# A nanobody against a RelE/ParE family toxin

Our target was a type II toxin-antitoxin system RelE/ParE family toxin from Enterobacterales.

Target sequence: MAVYTTKLFDKKLKSEIFSDTYLCEIAHEVMNGRFEGDLGGGVIKKRIALNAGKSAGARTIIFFKLGSNLFFADGWKKNQVRKGVKEIQDDELAVYKDIAGDLLQLTVQQIAQLVKVKELREVKCNDCKD

Starting nanobody: QVQLVESGGGLVQPGGSLRLSCAASGFTFSDYAMTWVRQAPGKGPEWIAVIQKSGNSLRTDSTKGRFTISRDNAKNTLYLQMTSLKPEDTALYYCAKLFLLFFSFDYRGPGTQVTVSS

Here is the predicted structure of the unmutated complex.
């Protein structure tokens, strides 16, 4: 099992994340069933901390099923969500499920092609080694 | 060979409407997600909307309620219906074929100019 980020996740949050080591810790938590929401279809909502030194955190969308690779797919800062408004709209969730269905079924060769063209980035996880 | 050709741009007054079209050829249109992107002078590209092969779609907050993405797989055509146009919507609008994920594209069209001016 390997850990990846999407181009979208990196664009939105990579500069706000302490390190790839932190992403590996989050991936490990999710693989052990520790997350804030199972949205169905392999779509998981997970809270993360940001490196800005502020109390504000972020939410991330992770694509994962038991026995699959794990993908950090999207995210947003907590302070971008208004009180009483859904964090994820129904149309957004439907799109996430479509993409998760595609990503979670990729072969090793297909993933390698996506990494080569920078659609995906592999997160090298020392703590997840073996 | 992949080809994307946008049309339907032009000069329109604030509050007006336009429907952009993107004619696609050289690939199996129904197998791919498609997107609209705009670029105003002196600014970077801005994602407008994406539509999956399923027909499920997503759009940016800045155009929510005013712009609608759609597709007609029988005609190999992508659409952007724009209403309540503002001067801030002035940009080059282009469509793109997504590779696998809704924010990464491997081909784009040359674009169609939309100018909103009183």

Every structure and binding outcome here was computed, and none was measured.

## Q52W and F99Y

Let's begin with two enlarged binder residues. Q52 in CDR2 had touched target V95 and D98, and F99 in CDR3 target Q113 and L114. In this variant, the predicted bond with the target was weaker than in the running best, our starting design. No reliable structure emerged to explain why.

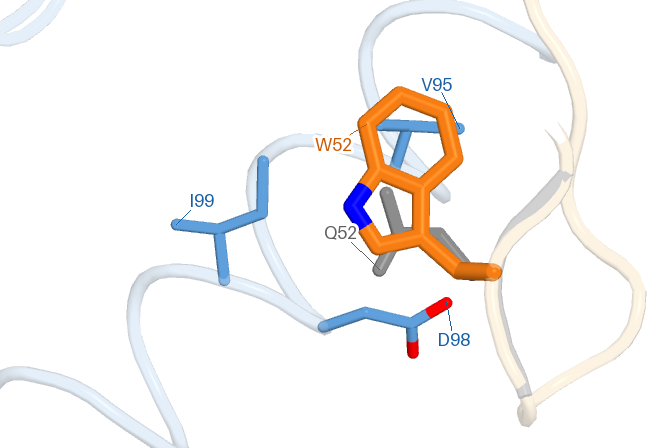
Q52W overlaid on the earlier pose near target V95, D98 and I99, with the old side chain gray, the new orange and the target blue. These views use one predicted model apiece and draw its polar contacts as dashes; the discussion ignores those that don't recur across predictions.

## L58D and L101P

Binder L58 in CDR2 had rested against target E92, and L101 in CDR3 against target L103. This variant seemed, in the prediction, to bind less strongly than the running best. Its placement was uncertain, and neither change could be singled out.

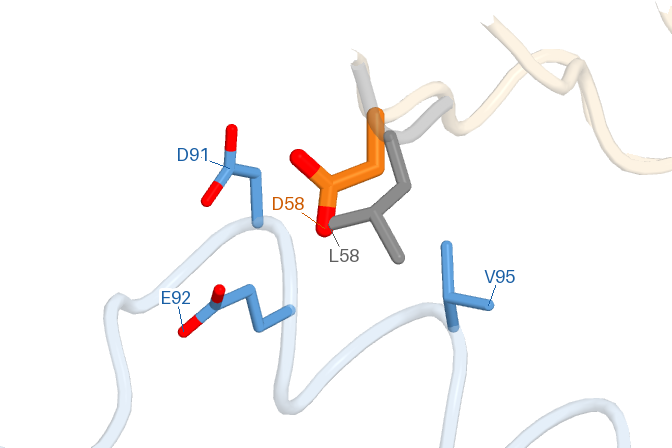
L58D overlaid on the earlier pose near target D91, E92 and V95.

## F102W and S104N

In CDR3, F102 had touched target L8 and I99, while S104 hydrogen-bonded to target E119. With these changes, predicted binding held steady, and the running best stayed. Tryptophan additionally reached target Y96, while asparagine touched E119 without the hydrogen bond. Perhaps gain and loss cancelled.

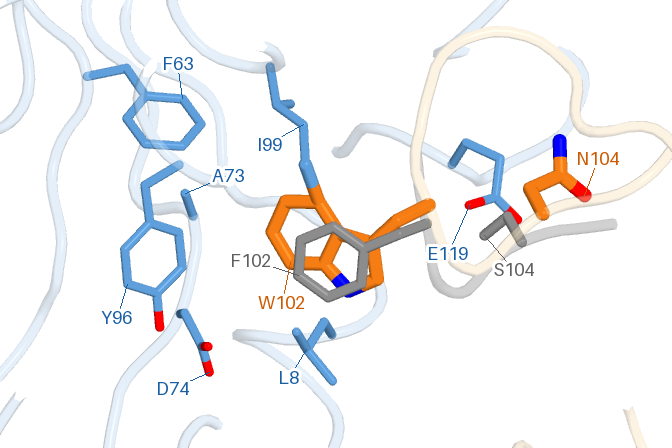
F102W and S104N with target L8, Y96, I99 and E119.

## K53N and F99L

K53 in CDR2 had formed a salt bridge with target D102, and binder F99 had met target Q113 and L114. Introduced together, these changes were a predicted setback for binding. The complex was too uncertain to interpret, though neutral asparagine could not have kept that bridge.

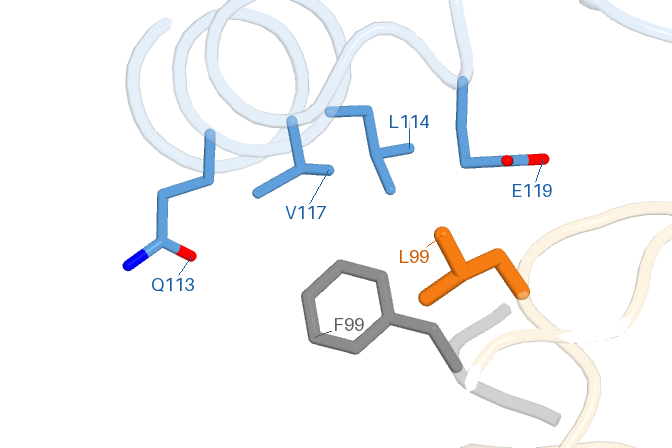
F99L with target Q113, L114, V117 and E119.

## N56H and F103W

N56 in CDR2 had touched target A94 and hydrogen-bonded to D98, and F103 in CDR3 had leaned on target L8. In this variant, the modelled bond with the target was stronger than in the running best, so both changes were carried forward.

Histidine kept asparagine's contacts, tryptophan only grazed L8, and binder F102 picked up target T6. These contacts did not clearly explain the gain.

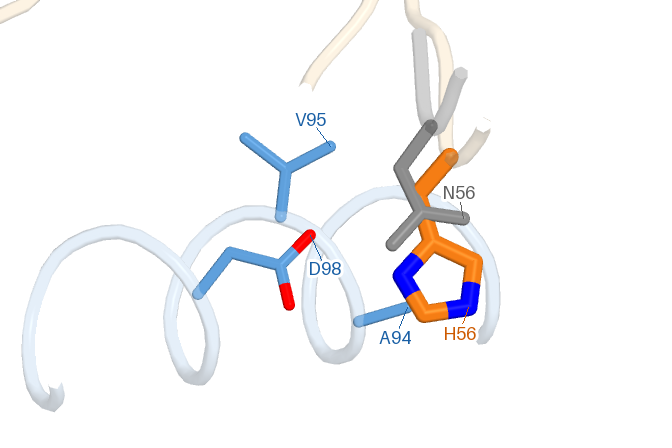
N56H with target A94, V95 and D98.

## S54R and L101P

S54 in CDR2 had hydrogen-bonded to target D98, and binder L101 had contacted target L103. It seemed from the prediction that this variant bound less strongly than the running best. Without a trustworthy structure, we could not tell whether arginine, proline or their combination was responsible.

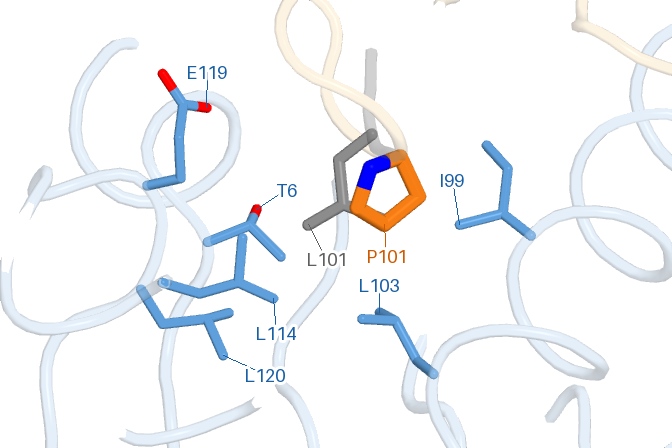
L101P with target I99, L103 and L114.

## Q52T and S54R

Binder Q52 had lain against target V95 and D98, and binder S54 had hydrogen-bonded to that same aspartate. With these changes, predicted binding improved, giving us a new running best.

Threonine kept both contacts and added a hydrogen bond to D98. Arginine bonded to D98's backbone and formed a salt bridge with target D102. The binder shifted, and its F102 left target T6. Extra polar bonds to this acidic helix probably helped, though neither change was tested alone.

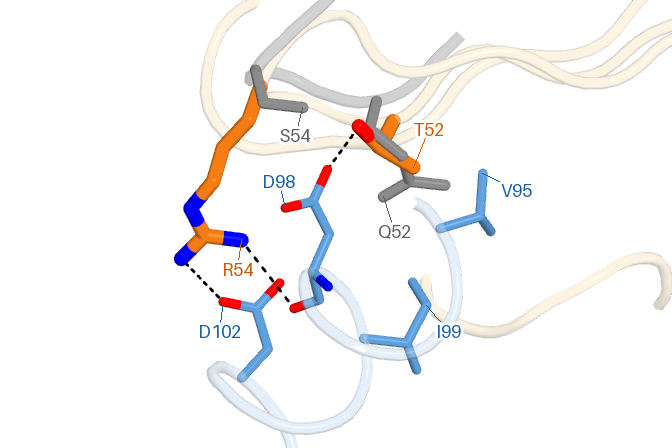
Q52T and S54R with target V95, D98, I99 and D102.

## S57Y and L58R

In CDR2, S57 had only brushed target D91 and V95, while L58 now sat against target D91, E92 and V95. Introduced into this binder, the pair was a computed setback for binding. Tyrosine remained peripheral, and arginine formed a salt bridge with E92 but lost D91. The bridge may not have made up for leucine's fit.

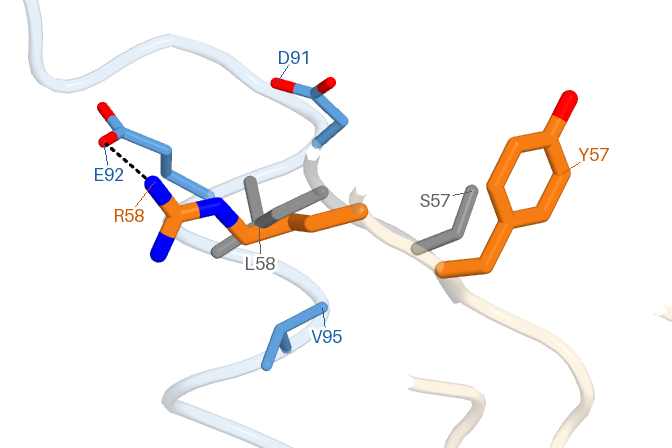
S57Y and L58R with target D91, E92 and V95.

## L58K and L100V

Binder L58 had covered that same patch, and L100 in CDR3 had touched target L103, E119 and L120. In this variant, the predicted bond was weaker than in the running best.

Lysine kept only E92 and approached target K12, while valine kept only L103. Binder R54 and H56 also lost contacts with target D98. Repulsion between the lysines and valine's shorter reach were both plausible costs.

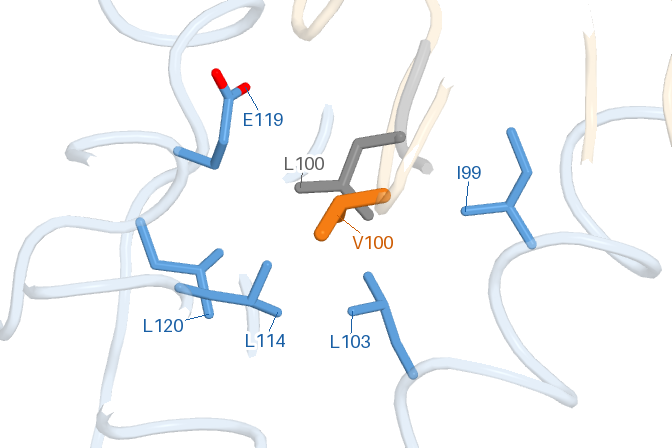
L100V with target L103, E119 and L120.

## L58N and L101D

Here two binder leucines became polar. L58 had touched target D91, E92 and V95, and L101 target L8 and I99. This variant appeared, by computation, to bind far less strongly than the running best. No dependable arrangement emerged, but a charge facing those hydrophobic residues may have been costly.

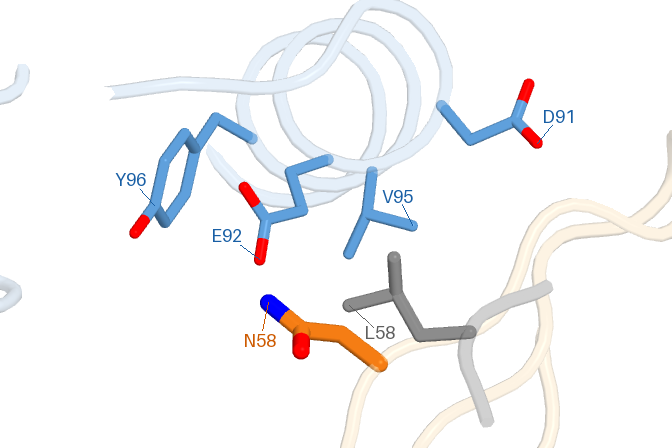
L58N with target D91, E92, V95 and Y96.

## L101P and W103F

Binder L101 had rested on target L8 and I99, and binder W103, here returned to phenylalanine, on L8. With these changes, predicted binding improved greatly, and this design became the running best.

Proline settled against target V95 and I99, and phenylalanine against target L114 and E119. Binder L100 gained target D102, while binder S104 added hydrogen bonds to target K7 and, through its backbone, E119. Proline's rigid ring may have favored a better-fitting loop. Remember, though, that L101P had appeared in two weaker designs, so its effect probably depended on the residues accompanying it.

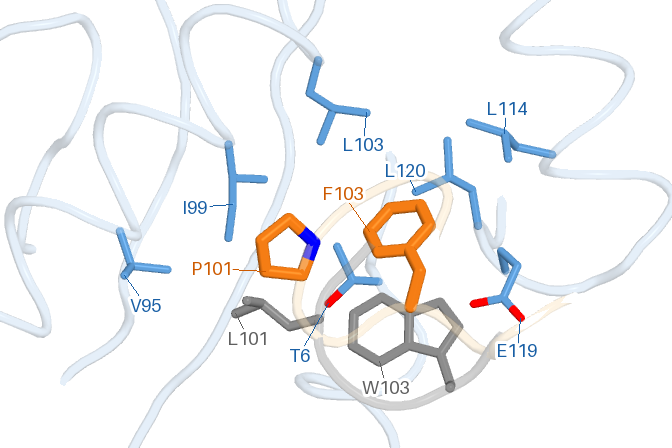
L101P and W103F with target V95, I99, L114 and E119.

## S57V and L58Y

Binder S57 had skimmed target D91 and V95, while binder L58 had contacted both, plus E92. Introduced together, these changes were a large predicted setback for binding. The binder could not be placed reliably, so a poor fit for the bulky tyrosine remained only a guess.

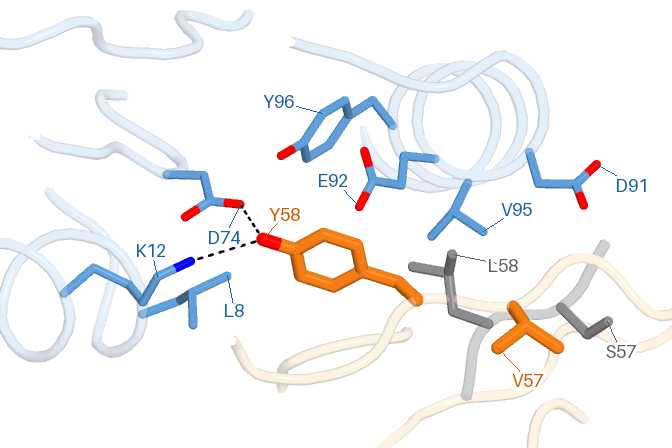
S57V and L58Y with target D91, E92 and V95.

## F99L and S104N

Binder F99 had lain against target L106 and L114, and binder S104 had hydrogen-bonded to target K7 and E119. In this variant, the modelled bond was weaker than in the running best.

Leucine scarcely reached L114, and asparagine kept the bonds to E119 but lost K7. Reduced hydrophobic contact, the missing hydrogen bond or both could have been responsible.

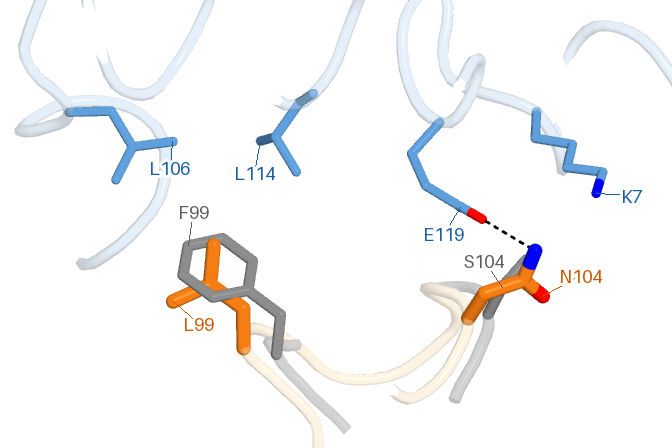
F99L and S104N with target K7, L106, L114 and E119.

## K53H and F102Y

Binder K53 had paired with target D102, and binder F102 had nestled among target L8, V95 and I99. This variant seemed, in the prediction, to bind far less strongly than the running best.

Histidine hardly met target D98 and D102, and tyrosine lay against target L114 instead. Binder R54 lost a salt bridge to D98, and binder L100 and P101 lost hydrophobic contacts. Removing a charge and adding a hydroxyl at a greasy site may have displaced the binder.

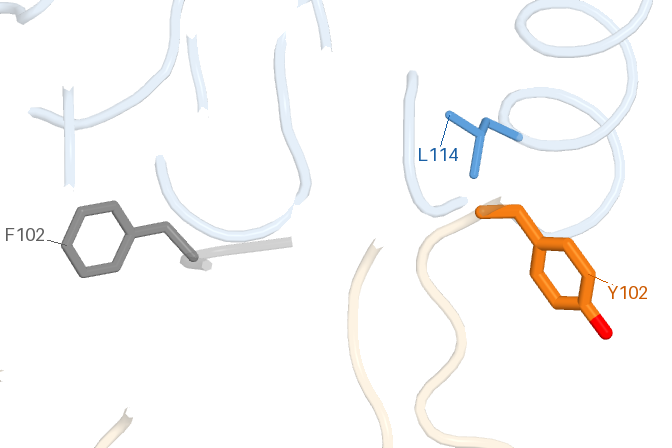
F102Y with target L114, the earlier binder overlaid on the new pose.

## L58Y and F102W

Binder L58 had touched target D91, E92 and V95, and binder F102 target L8, V95 and I99. With both enlarged, predicted binding weakened sharply.

Tyrosine lost V95, and tryptophan met target D74, Y96 and I99. Binder F99 lost target L106, and binder F103 lost target L114. The added bulk probably disturbed the fit, although F102W had been tolerated in an earlier design.

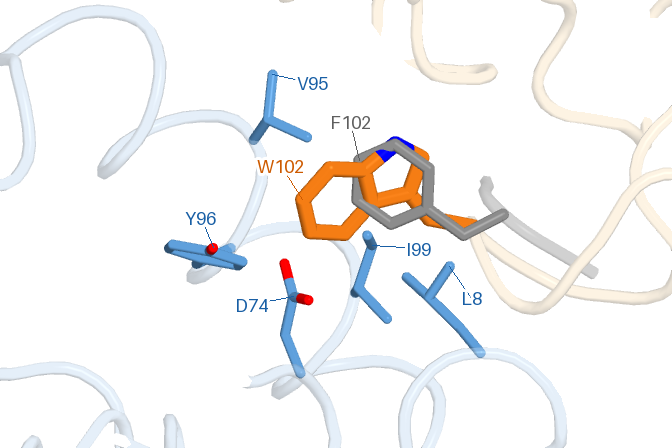
F102W with target L8, D74, V95, Y96 and I99.

## R54H and F102V

Binder R54 had formed salt bridges with target D98 and D102, and binder F102 had covered target L8, V95 and I99. Introduced into this binder, the pair was a large computed setback for binding. No credible structure resulted, but lost charge and a smaller hydrophobic side chain were reasonable suspects.

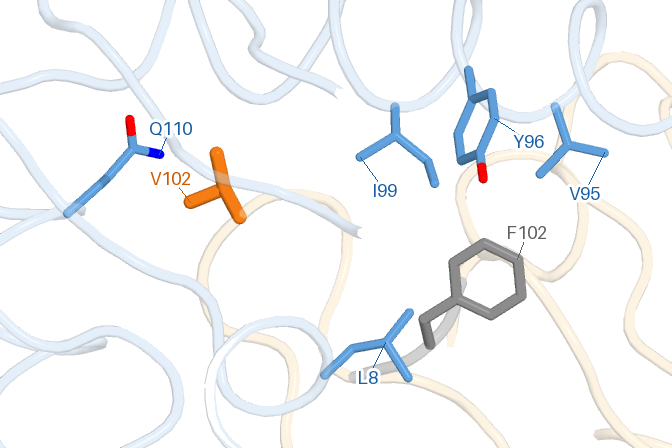
F102V overlaid on the earlier pose near target L8, V95 and I99.

## The overall best: Q52T, S54R, N56H and L101P

Final sequence: QVQLVESGGGLVQPGGSLRLSCAASGFTFSDYAMTWVRQAPGKGPEWIAVITKRGHSLRTDSTKGRFTISRDNAKNTLYLQMTSLKPEDTALYYCAKLFLPFFSFDYRGPGTQVTVSS

This design was predicted to bind far better than the start, with moderate confidence in its interface.

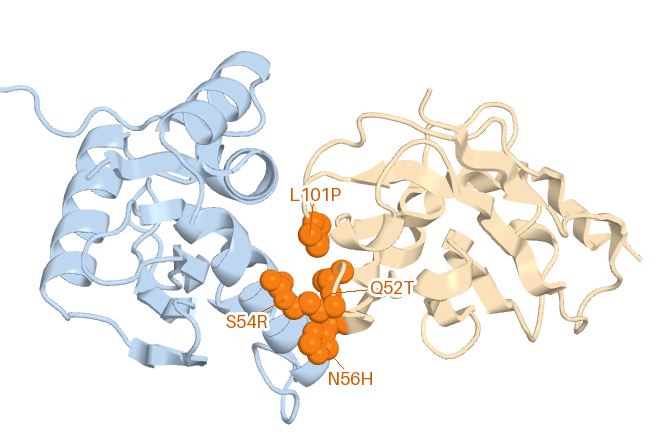
The final complex, with the target pale blue, the binder pale orange and side chains differing from the start as orange spheres.

So what did this target want? In CDR2, the predictions favored positive side chains at 53 and 54, facing the helix bearing target D98 and D102, with hydrogen-bonding threonine at 52 and histidine at 56. They also favored leucine at 58: every design with a charged, polar or aromatic replacement fared worse.

In CDR3, they favored a hydrophobic stretch of F99, L100, P101, F102 and F103 over target L8, V95, I99, L103, L106 and L114, followed by a small serine at 104 bonding to target K7 and E119.

Because changes came in pairs, these preferences remained inferences. Taken together, the predictions argued against removing the CDR2 charges, replacing binder L58, shrinking binder F99, L100 or F102, or adding polar groups to that hydrophobic stretch.